# Mutating a minibinder against a coiled-coil-helix protein

A tryptophan, the only one in its chain, sits among histidines and arginines on a helical face of coiled-coil-helix-coiled-coil-helix domain-containing protein 7 from Cimicoidea. This protein is the target of a 63-residue minibinder.

Target sequence: MANDSKLTRKERNLRAQLNNEENNPCYKEHVFSLNCLAQNNYNGEVCQNHFANYRTCRTFWHAVIRKRRNEGIEPHLPPLEERQTIKDNFLKKGAL

Starting binder: MSKNDLEDLKWYLQDMEFYVMIALQKVKAMPKSETSDSAREYLTEAKEAIEEALRRVREALAS

The predicted pose of the binder on its target:
């Protein structure tokens, strides 16, 4: 049995979805960063705001995941429909 | 405990993949030189290693 044959069709589909909005809460920031690079002849200095947005987004959602994990709330990455509320509450309170 | 560590490792590997991809794009736009060719080669290998590590971590988390 080849190592990759352990992956079912469902598991391969999940891997293909790993960088999408459902699996990456910062997917838009990821795409914006790459689009900026492609549009600006790969001059990263022009795109620093997009990279910063990606980093800020990833730091926030990692903190959310770890908080939910510590509180025993699953799934650790909030479902897509809950994410806007979580962001809005954080912006209002300044804390998770 | 090991699942929590795998989850954090997955998150860090995803970030590494993003930044190595940005670094590769920058190097490809640089003038051709011994340094830029070497950096591209090692960054390409690093990207492939990160992708494989991600695949293995995701498999472990799914089991």
């Amino acid at each position: 049995m080849a190592n990759d044959s352990k992956l079912t069709r469902k598991e391969r589909n999940l891997r293909a979805q790993l960088n999408n909005e459902e699996n990456n809460p910062c997917y838009k920031e990821h795409v914006f960063s790459l689009n900026c690079l492609a549009q600006n002849n790969y001059n990263g200095e022009v795109c620093q705001n997009h990279f910063a947005n990606y980093r800020t987004c990833r730091t926030f959602w990692h903190a959310v995941i770890r908080k939910r994990r510590n509180e025993g709330i699953e799934p650790h990455l909030p479902p897509l429909e809950e994410r806007q509320t979580i962001k809005d509450n954080f912006l209002k309170k300044g804390a998770l | 405990m090991s699942k929590n560590d795998l989850e954090d490792l997955k998150w860090y590997l995803q970030d590494m993949e993003f930044y190595v991809m940005i670094a590769l794009q920058k190097v490809k736009a640089m003038p051709k030189s011994e340094t830029s060719d070497s950096a591209r080669e090692y960054l390409t290998e690093a990207k492939e290693a990160i992708e494989e590590a991600l695949r293995r971590v995701r498999e472990a988390l799914a089991s």

All structures and changes in binding described here are computational predictions, not observations. Each step mutates the template, the best design so far, and is compared with it. Target residues are labelled as such, and all others belong to the binder.

## Step 1: tyrosine 19 to phenylalanine, glutamine 25 to leucine

Tyr19 grazes target Phe51, Tyr54 and Arg55, while Gln25 rests on target Tyr42. With both mutations present, predicted binding appears diminished. Phe19 packs against target Arg55 and Leu25 against target Tyr42, so the contacts do not explain the loss.

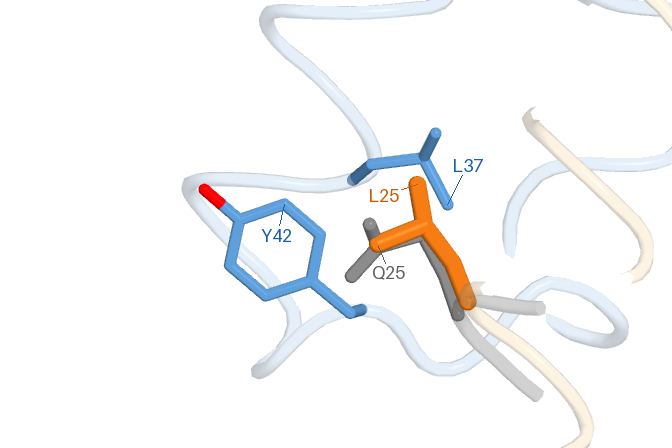
Glutamine 25 to leucine near target Leu37 and Tyr42, with the old side chain gray, the new one orange and target residues blue. Throughout, dashed lines are the polar contacts of just the one model drawn; the text counts only contacts that most of the models share.

## Step 2: glutamate 7 to glutamine, aspartate 15 to glutamate, phenylalanine 18 to glutamate, lysine 26 to methionine

Glu7 and Asp15 form salt bridges with target Arg69 and Arg58, respectively. Phe18 lies against target His30, Ser33 and Tyr54, and Lys26 brushes target Tyr42. In this variant, modelled recognition is far poorer. Both salt bridges disappear, although Gln7 still makes hydrogen bonds and Glu18 forms new ones to target Asn24 and Tyr54. These probably cannot repay the lost charge pairs and aromatic surface.

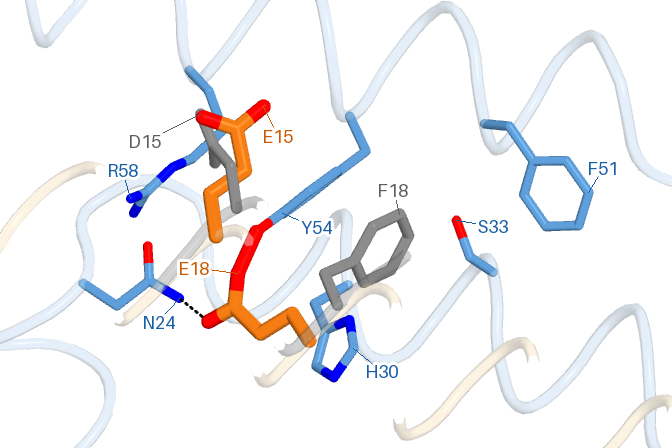
Phenylalanine 18 and aspartate 15 to glutamate, with target His30, Ser33, Tyr54 and Arg58.

## Step 3: aspartate 8 to glutamate, phenylalanine 18 to arginine

Asp8 hydrogen-bonds to target His62 and pairs with target Arg69, while Phe18 covers target His30, Ser33 and Tyr54. These mutations are expected to weaken the complex greatly. No reliable binding arrangement emerges, so new contacts cannot be read. A charge replacing the ring at 18 is a plausible cause, but it is not tested alone.

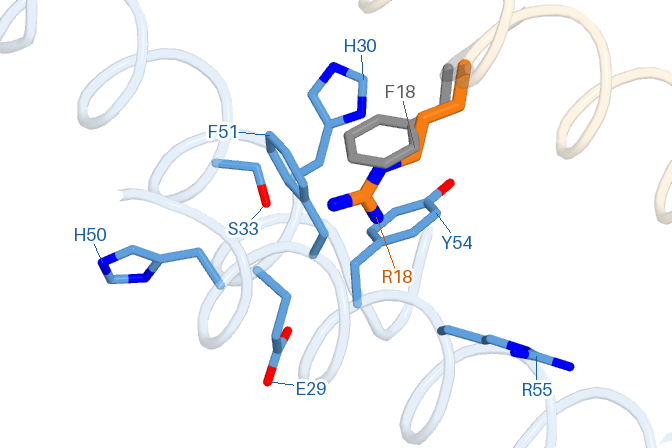
Phenylalanine 18 to arginine, laid onto the template's pose near target His30, Ser33 and Tyr54.

## Step 4: asparagine 4 to aspartate, tyrosine 19 to tryptophan, methionine 21 to leucine, arginine 55 to glutamate

Asn4 leans on target Arg69, Met21 on target Leu34, and Tyr19 only lightly on target Phe51, Tyr54 and Arg55. The binder's own Arg55 has no lasting partner. The predicted consequence is strengthened binding, and all four mutations enter the template.

Asp4 adds a salt bridge to target Arg69, and Trp19 settles against target Phe51 and Arg55. Leu21 merely skims target His30, and Glu55 target Arg15. The new charge pair and broader ring are likely contributors, though neither is isolated.

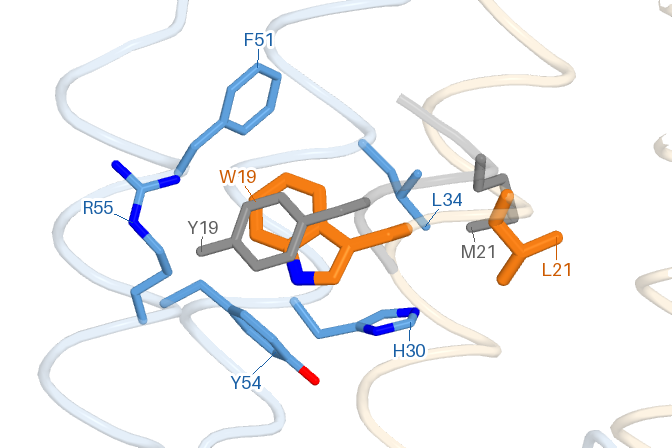
Tyrosine 19 to tryptophan and methionine 21 to leucine, with target His30, Leu34, Phe51 and Arg55.

## Step 5: tryptophan 19 to isoleucine, isoleucine 22 to tyrosine, lysine 26 to phenylalanine, glutamate 48 to tryptophan

Trp19 covers target Phe51 and Arg55, and Ile22 nestles among target Ser33, Leu34, Leu37 and Phe51. Lys26 grazes target Tyr42, while Glu48 makes no stable contact. Carrying these mutations, the binder is predicted to attach less firmly. Ile19 hardly reaches its neighbours, Tyr22 keeps only target Leu37 and Phe51, and Phe26 stays peripheral. Trp48 finds target Leu7, which apparently does not offset the thinner central packing.

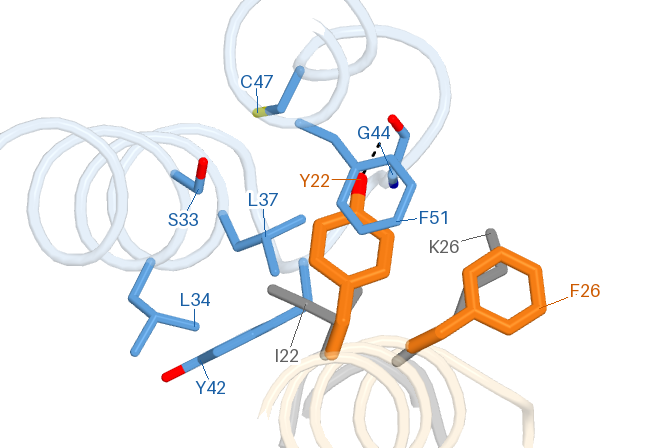
Isoleucine 22 to tyrosine and lysine 26 to phenylalanine, with target Leu34, Leu37, Tyr42 and Phe51.

## Step 6: tryptophan 11 to tyrosine, tryptophan 19 to tyrosine, glutamine 25 to alanine, glutamate 51 to arginine

Trp11 fits among target Pro25, Arg58, Trp61, His62 and Ile65. Trp19 lies on target Phe51 and Arg55, Gln25 now meets target Leu37, and Glu51 brushes target Arg15. With these mutations, computed binding appears diminished. The pose shifts, Tyr11 loses target Pro25 and Trp61, and Tyr19 only skims target Arg55. Ala25 still packs, so the smaller rings seem the likelier cause.

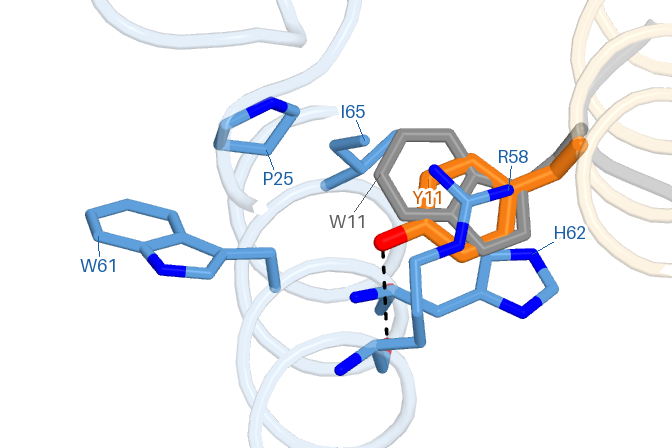
Tryptophan 11 to tyrosine among target Pro25, Arg58, Trp61, His62 and Ile65.

## Step 7: aspartate 4 to proline, glutamate 7 to alanine

Both acids pair with target Arg69, and Glu7 also hydrogen-bonds to target His76. In this variant, predicted recognition is much poorer. Pro4 rests on both target residues, but Ala7 holds neither. The binder moves, and Asp8 also loses its bridge to target Arg69. Although Asp5 takes up that arginine, it seems a poor substitute for the acidic cluster.

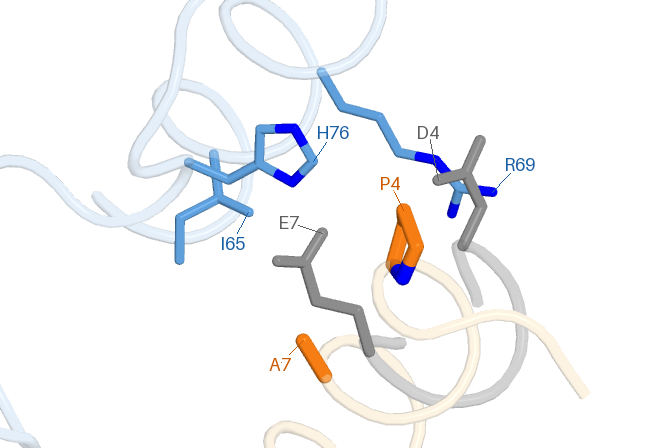
Aspartate 4 to proline and glutamate 7 to alanine, with target Arg69 and His76.

## Step 8: aspartate 5 to glutamate, tryptophan 19 to tyrosine, glutamine 25 to leucine, glutamate 51 to arginine

Asp5 has no steady partner, Trp19 contacts target Phe51 and Arg55, Gln25 meets target Leu37, and Glu51 grazes target Arg15. The combination is expected to weaken the complex. Leu25 moves to target Tyr42, Tyr19 touches only lightly, and Glu5 and Arg51 remain unengaged. Reduced packing at 19 may be responsible, as may added positive charge near an arginine-rich target.

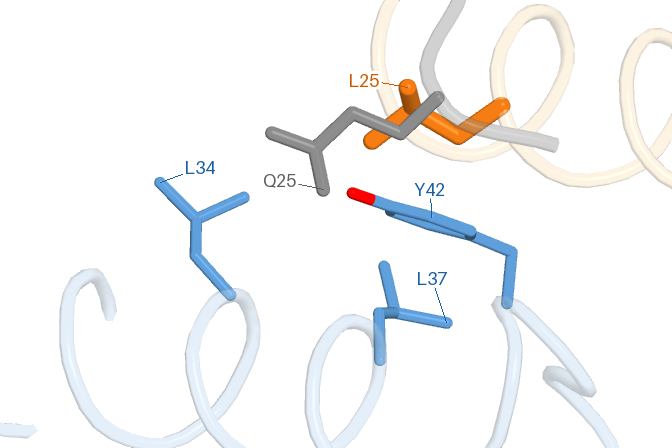
Glutamine 25 to leucine, with target Leu34, Leu37 and Tyr42.

## Step 9: aspartate 8 to glutamate, alanine 29 to valine, glutamate 51 to aspartate, glutamate 52 to aspartate

Asp8 engages target His62 and Arg69. Ala29 lightly touches target Asn41 and Tyr42, both glutamates skim target Arg15, and Glu52 also brushes target Lys6. The modelled consequence is roughly preserved binding, and the template stays. In a shifted pose, Glu8 keeps both partners and adds target Arg66, while Val29 packs on target Tyr42. Position 8 seems to accept either acid, which points to Arg18 as the difficulty in step 3.

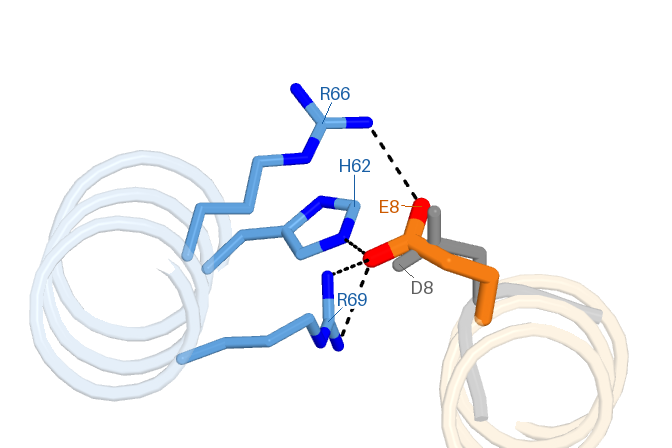
Aspartate 8 to glutamate, with target His62, Arg66 and Arg69.

## Step 10: aspartate 4 to glutamate, aspartate 8 to methionine, glutamate 55 to aspartate, arginine 56 to glutamine

Asp4 and Asp8 share target Arg69, and Asp8 also binds target His62. Glu55 grazes target Arg15, while Arg56 has no regular contact. So mutated, the binder is predicted to hold less firmly. The pose changes, Met8 disengages, and Glu4 packs without a salt bridge. Glu7 loses its bridge too, suggesting that the acids around target Arg69 work as a group.

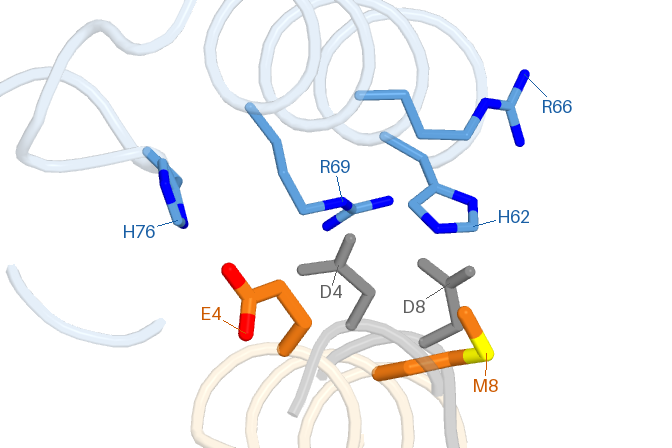
Aspartate 8 to methionine and aspartate 4 to glutamate, with target His62, Arg69 and His76.

## Step 11: glutamate 7 to aspartate, arginine 58 to alanine

Glu7 spans target Arg69 and His76, while the binder's Arg58, on its second helix, rests on target Leu18. With this pair, predicted binding appears diminished. Asp7 keeps the hydrogen bond to target His76 but loses the salt bridge, probably through shorter reach. Ala58 gives up its contact, so either mutation could matter.

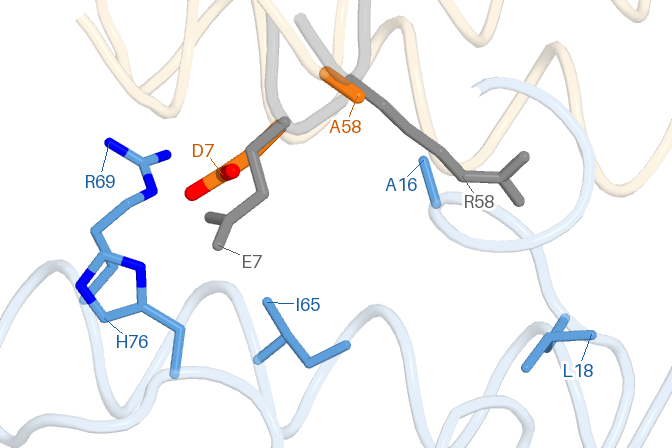
Glutamate 7 to aspartate and arginine 58 to alanine, with target Leu18, Arg69 and His76.

## Step 12: tryptophan 19 to tyrosine, glutamine 25 to leucine, lysine 26 to methionine, methionine 30 to lysine

Trp19 sits on target Phe51 and Arg55, and Gln25 on target Leu37. Lys26 brushes target Tyr42, and Met30 lies in a loop without a steady partner. In this variant, computed recognition is essentially intact, and the template is retained. Leu25 packs against target Tyr42 and Met26 against target Gly44, while Tyr19 makes only glancing contact. Gains and losses may cancel.

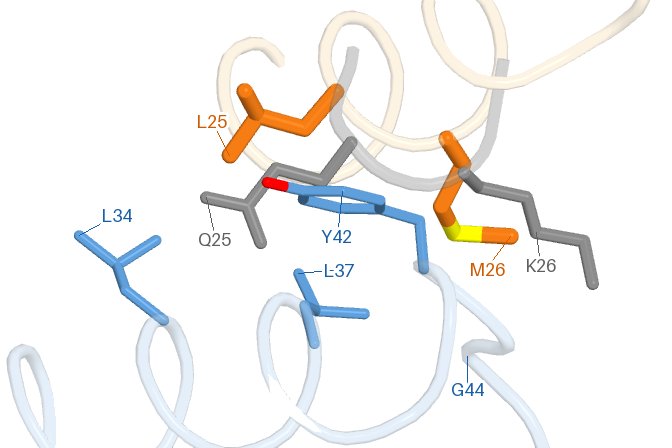
Glutamine 25 to leucine and lysine 26 to methionine, with target Leu37, Tyr42 and Gly44.

## Step 13: glutamine 25 to leucine, lysine 26 to methionine

Gln25 again starts on target Leu37, with Lys26 at the edge of target Tyr42. These mutations are expected to strengthen the complex, and both join the template. Leu25 meets target Tyr42, and Met26 lies against target Gly44, where the lack of a side chain plausibly leaves room for it. Comparison with step 12 implies that Tyr19, Lys30 or both cancelled this benefit. The contacts favor Tyr19 as the explanation.

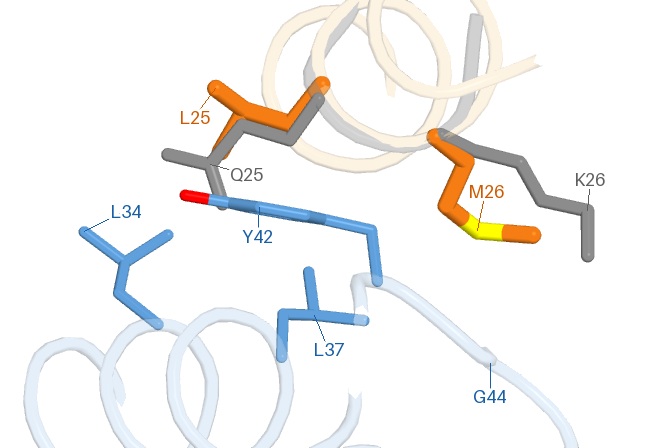
Glutamine 25 to leucine and lysine 26 to methionine beside target Leu34, Leu37, Tyr42 and Gly44.

## Step 14: glutamine 14 to tryptophan, aspartate 15 to tyrosine

Both residues hold target Arg58, Gln14 by a hydrogen bond and Asp15 by a salt bridge. The predicted consequence is weakened binding. Trp14 spreads over target Asn23, Asn24 and Arg58, and Tyr15 over target Tyr54, Arg55 and Arg58. The added packing apparently cannot replace polar partners for the arginine's charged tip.

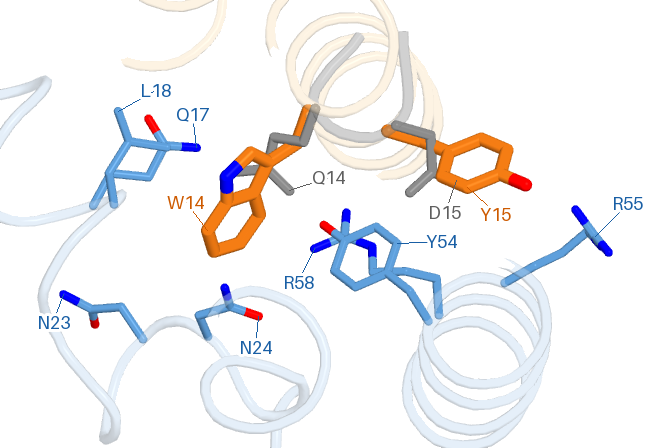
Glutamine 14 to tryptophan and aspartate 15 to tyrosine, with target Asn23, Asn24, Tyr54, Arg55 and Arg58.

## Step 15: aspartate 15 to glutamate, phenylalanine 18 to tyrosine

Asp15 pairs with target Arg58, and Phe18 lies on target His30, Ser33 and Tyr54. Carrying both mutations, the binder is predicted to attach far less firmly. Yet Glu15 keeps the salt bridge, and Tyr18 keeps its neighbours while hydrogen-bonding to target Ser33. The binder's Arg58 leaves target Gln17, but the contacts hardly explain so large a loss. This region may be sensitive to small increases in side-chain length.

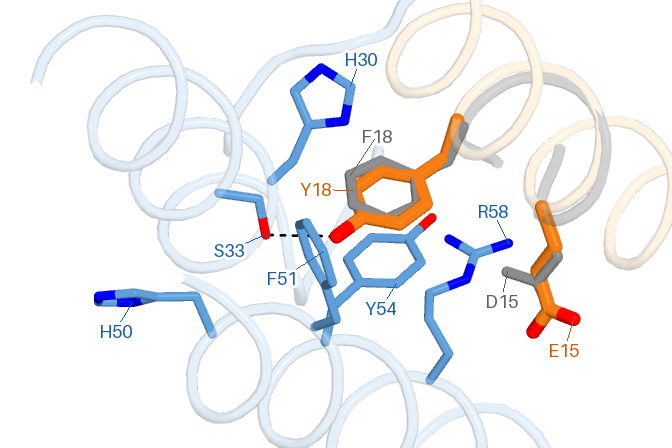
Phenylalanine 18 to tyrosine and aspartate 15 to glutamate, with target His30, Ser33, Tyr54 and Arg58.

## Step 16: glutamine 14 to tyrosine, alanine 29 to tyrosine

Gln14 hydrogen-bonds to target Arg58, and Ala29 rests on target Tyr42. With both tyrosines present, modelled binding appears diminished. Tyr29 keeps its contact, whereas Tyr14 only skims target Gln17, Tyr54 and Arg58. The lost hydrogen bond is a likely cost.

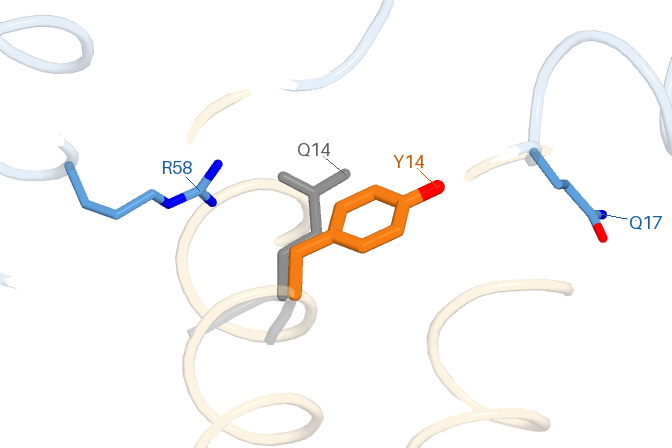
Glutamine 14 to tyrosine, with target Gln17 and Arg58.

## Step 17: aspartate 8 to glycine, tyrosine 12 to leucine, glutamine 14 to methionine, aspartate 15 to glutamate

Asp8 binds target His62, Arg66 and Arg69, Tyr12 leans on target His62, and Gln14 and Asp15 hold target Arg58. In this variant, predicted recognition is far poorer. The binder shifts, Gly8 and Glu15 scarcely touch the target, Leu12 disengages, and Met14 turns to target Asn24. Losing both polar anchors probably explains the result, and glycine may also loosen the helix.

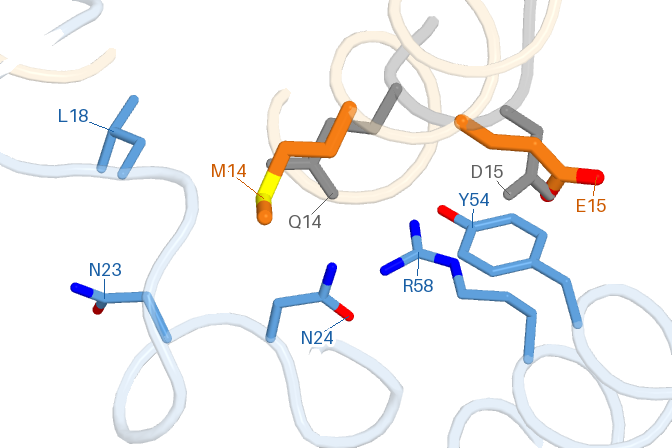
Glutamine 14 to methionine and aspartate 15 to glutamate, with target Asn24, Tyr54 and Arg58.

## Step 18: leucine 25 to alanine, arginine 58 to alanine

Leu25 contacts target Tyr42, and the binder's Arg58 contacts target Gln17. Shortening both is expected to weaken the complex. Ala25 still reaches target Leu37 and Tyr42, but the pose shifts, Met26 leaves target Gly44, and Ala58 only grazes target Leu18. The longer side chains may help to keep the binder seated.

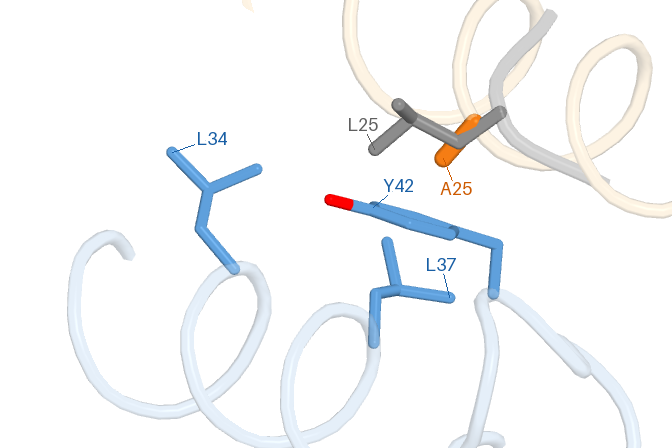
Leucine 25 to alanine, with target Leu34, Leu37 and Tyr42.

## What the target wants from a binder

The best design is the template from step 13, which differs from the start by Asp4, Trp19, Leu21, Leu25, Met26 and Glu55. It is predicted to bind far better than the starting design, with a confidently modelled interface.

Final binder: MSKDDLEDLKWYLQDMEFWVLIALLMVKAMPKSETSDSAREYLTEAKEAIEEALERVREALAS

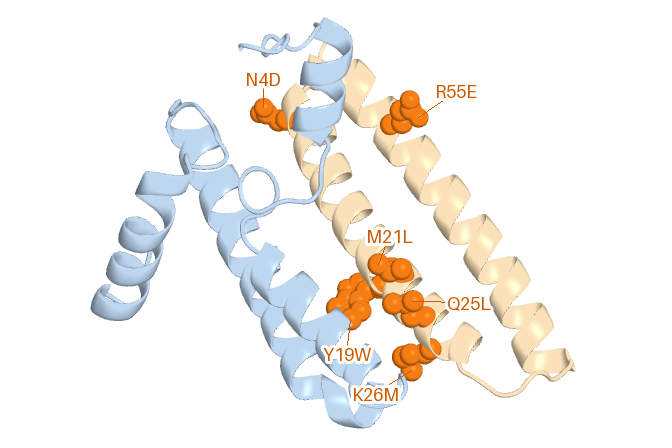
The final complex, with the target pale blue, the binder pale orange and side chains that differ from the start as orange spheres.

The predictions favor a first helix that runs from acidic to hydrophobic. At its start, Asp4, Glu7 and either acid at 8 surround target Arg69. Trp11 fills the site beside target Trp61, and Gln14 and Asp15 hold target Arg58. Further along, the predictions favor Phe18 against target His30 and Tyr54, Trp19 over target Phe51 and Arg55, and Ile22 against target Leu37 and Phe51. Leu25 and Met26 together cover target Tyr42 and Gly44, with modest support from Arg58 on the second helix.

The predictions discourage neutralizing the acidic cluster, shortening Glu7, shrinking either tryptophan and placing aromatic rings at 14 or 15. Every variant that replaces Phe18 or puts glutamate at 15 is predicted to bind far worse. Because mutations always come in groups, these preferences remain inferences, but they argue for leaving the middle of the helix as it is.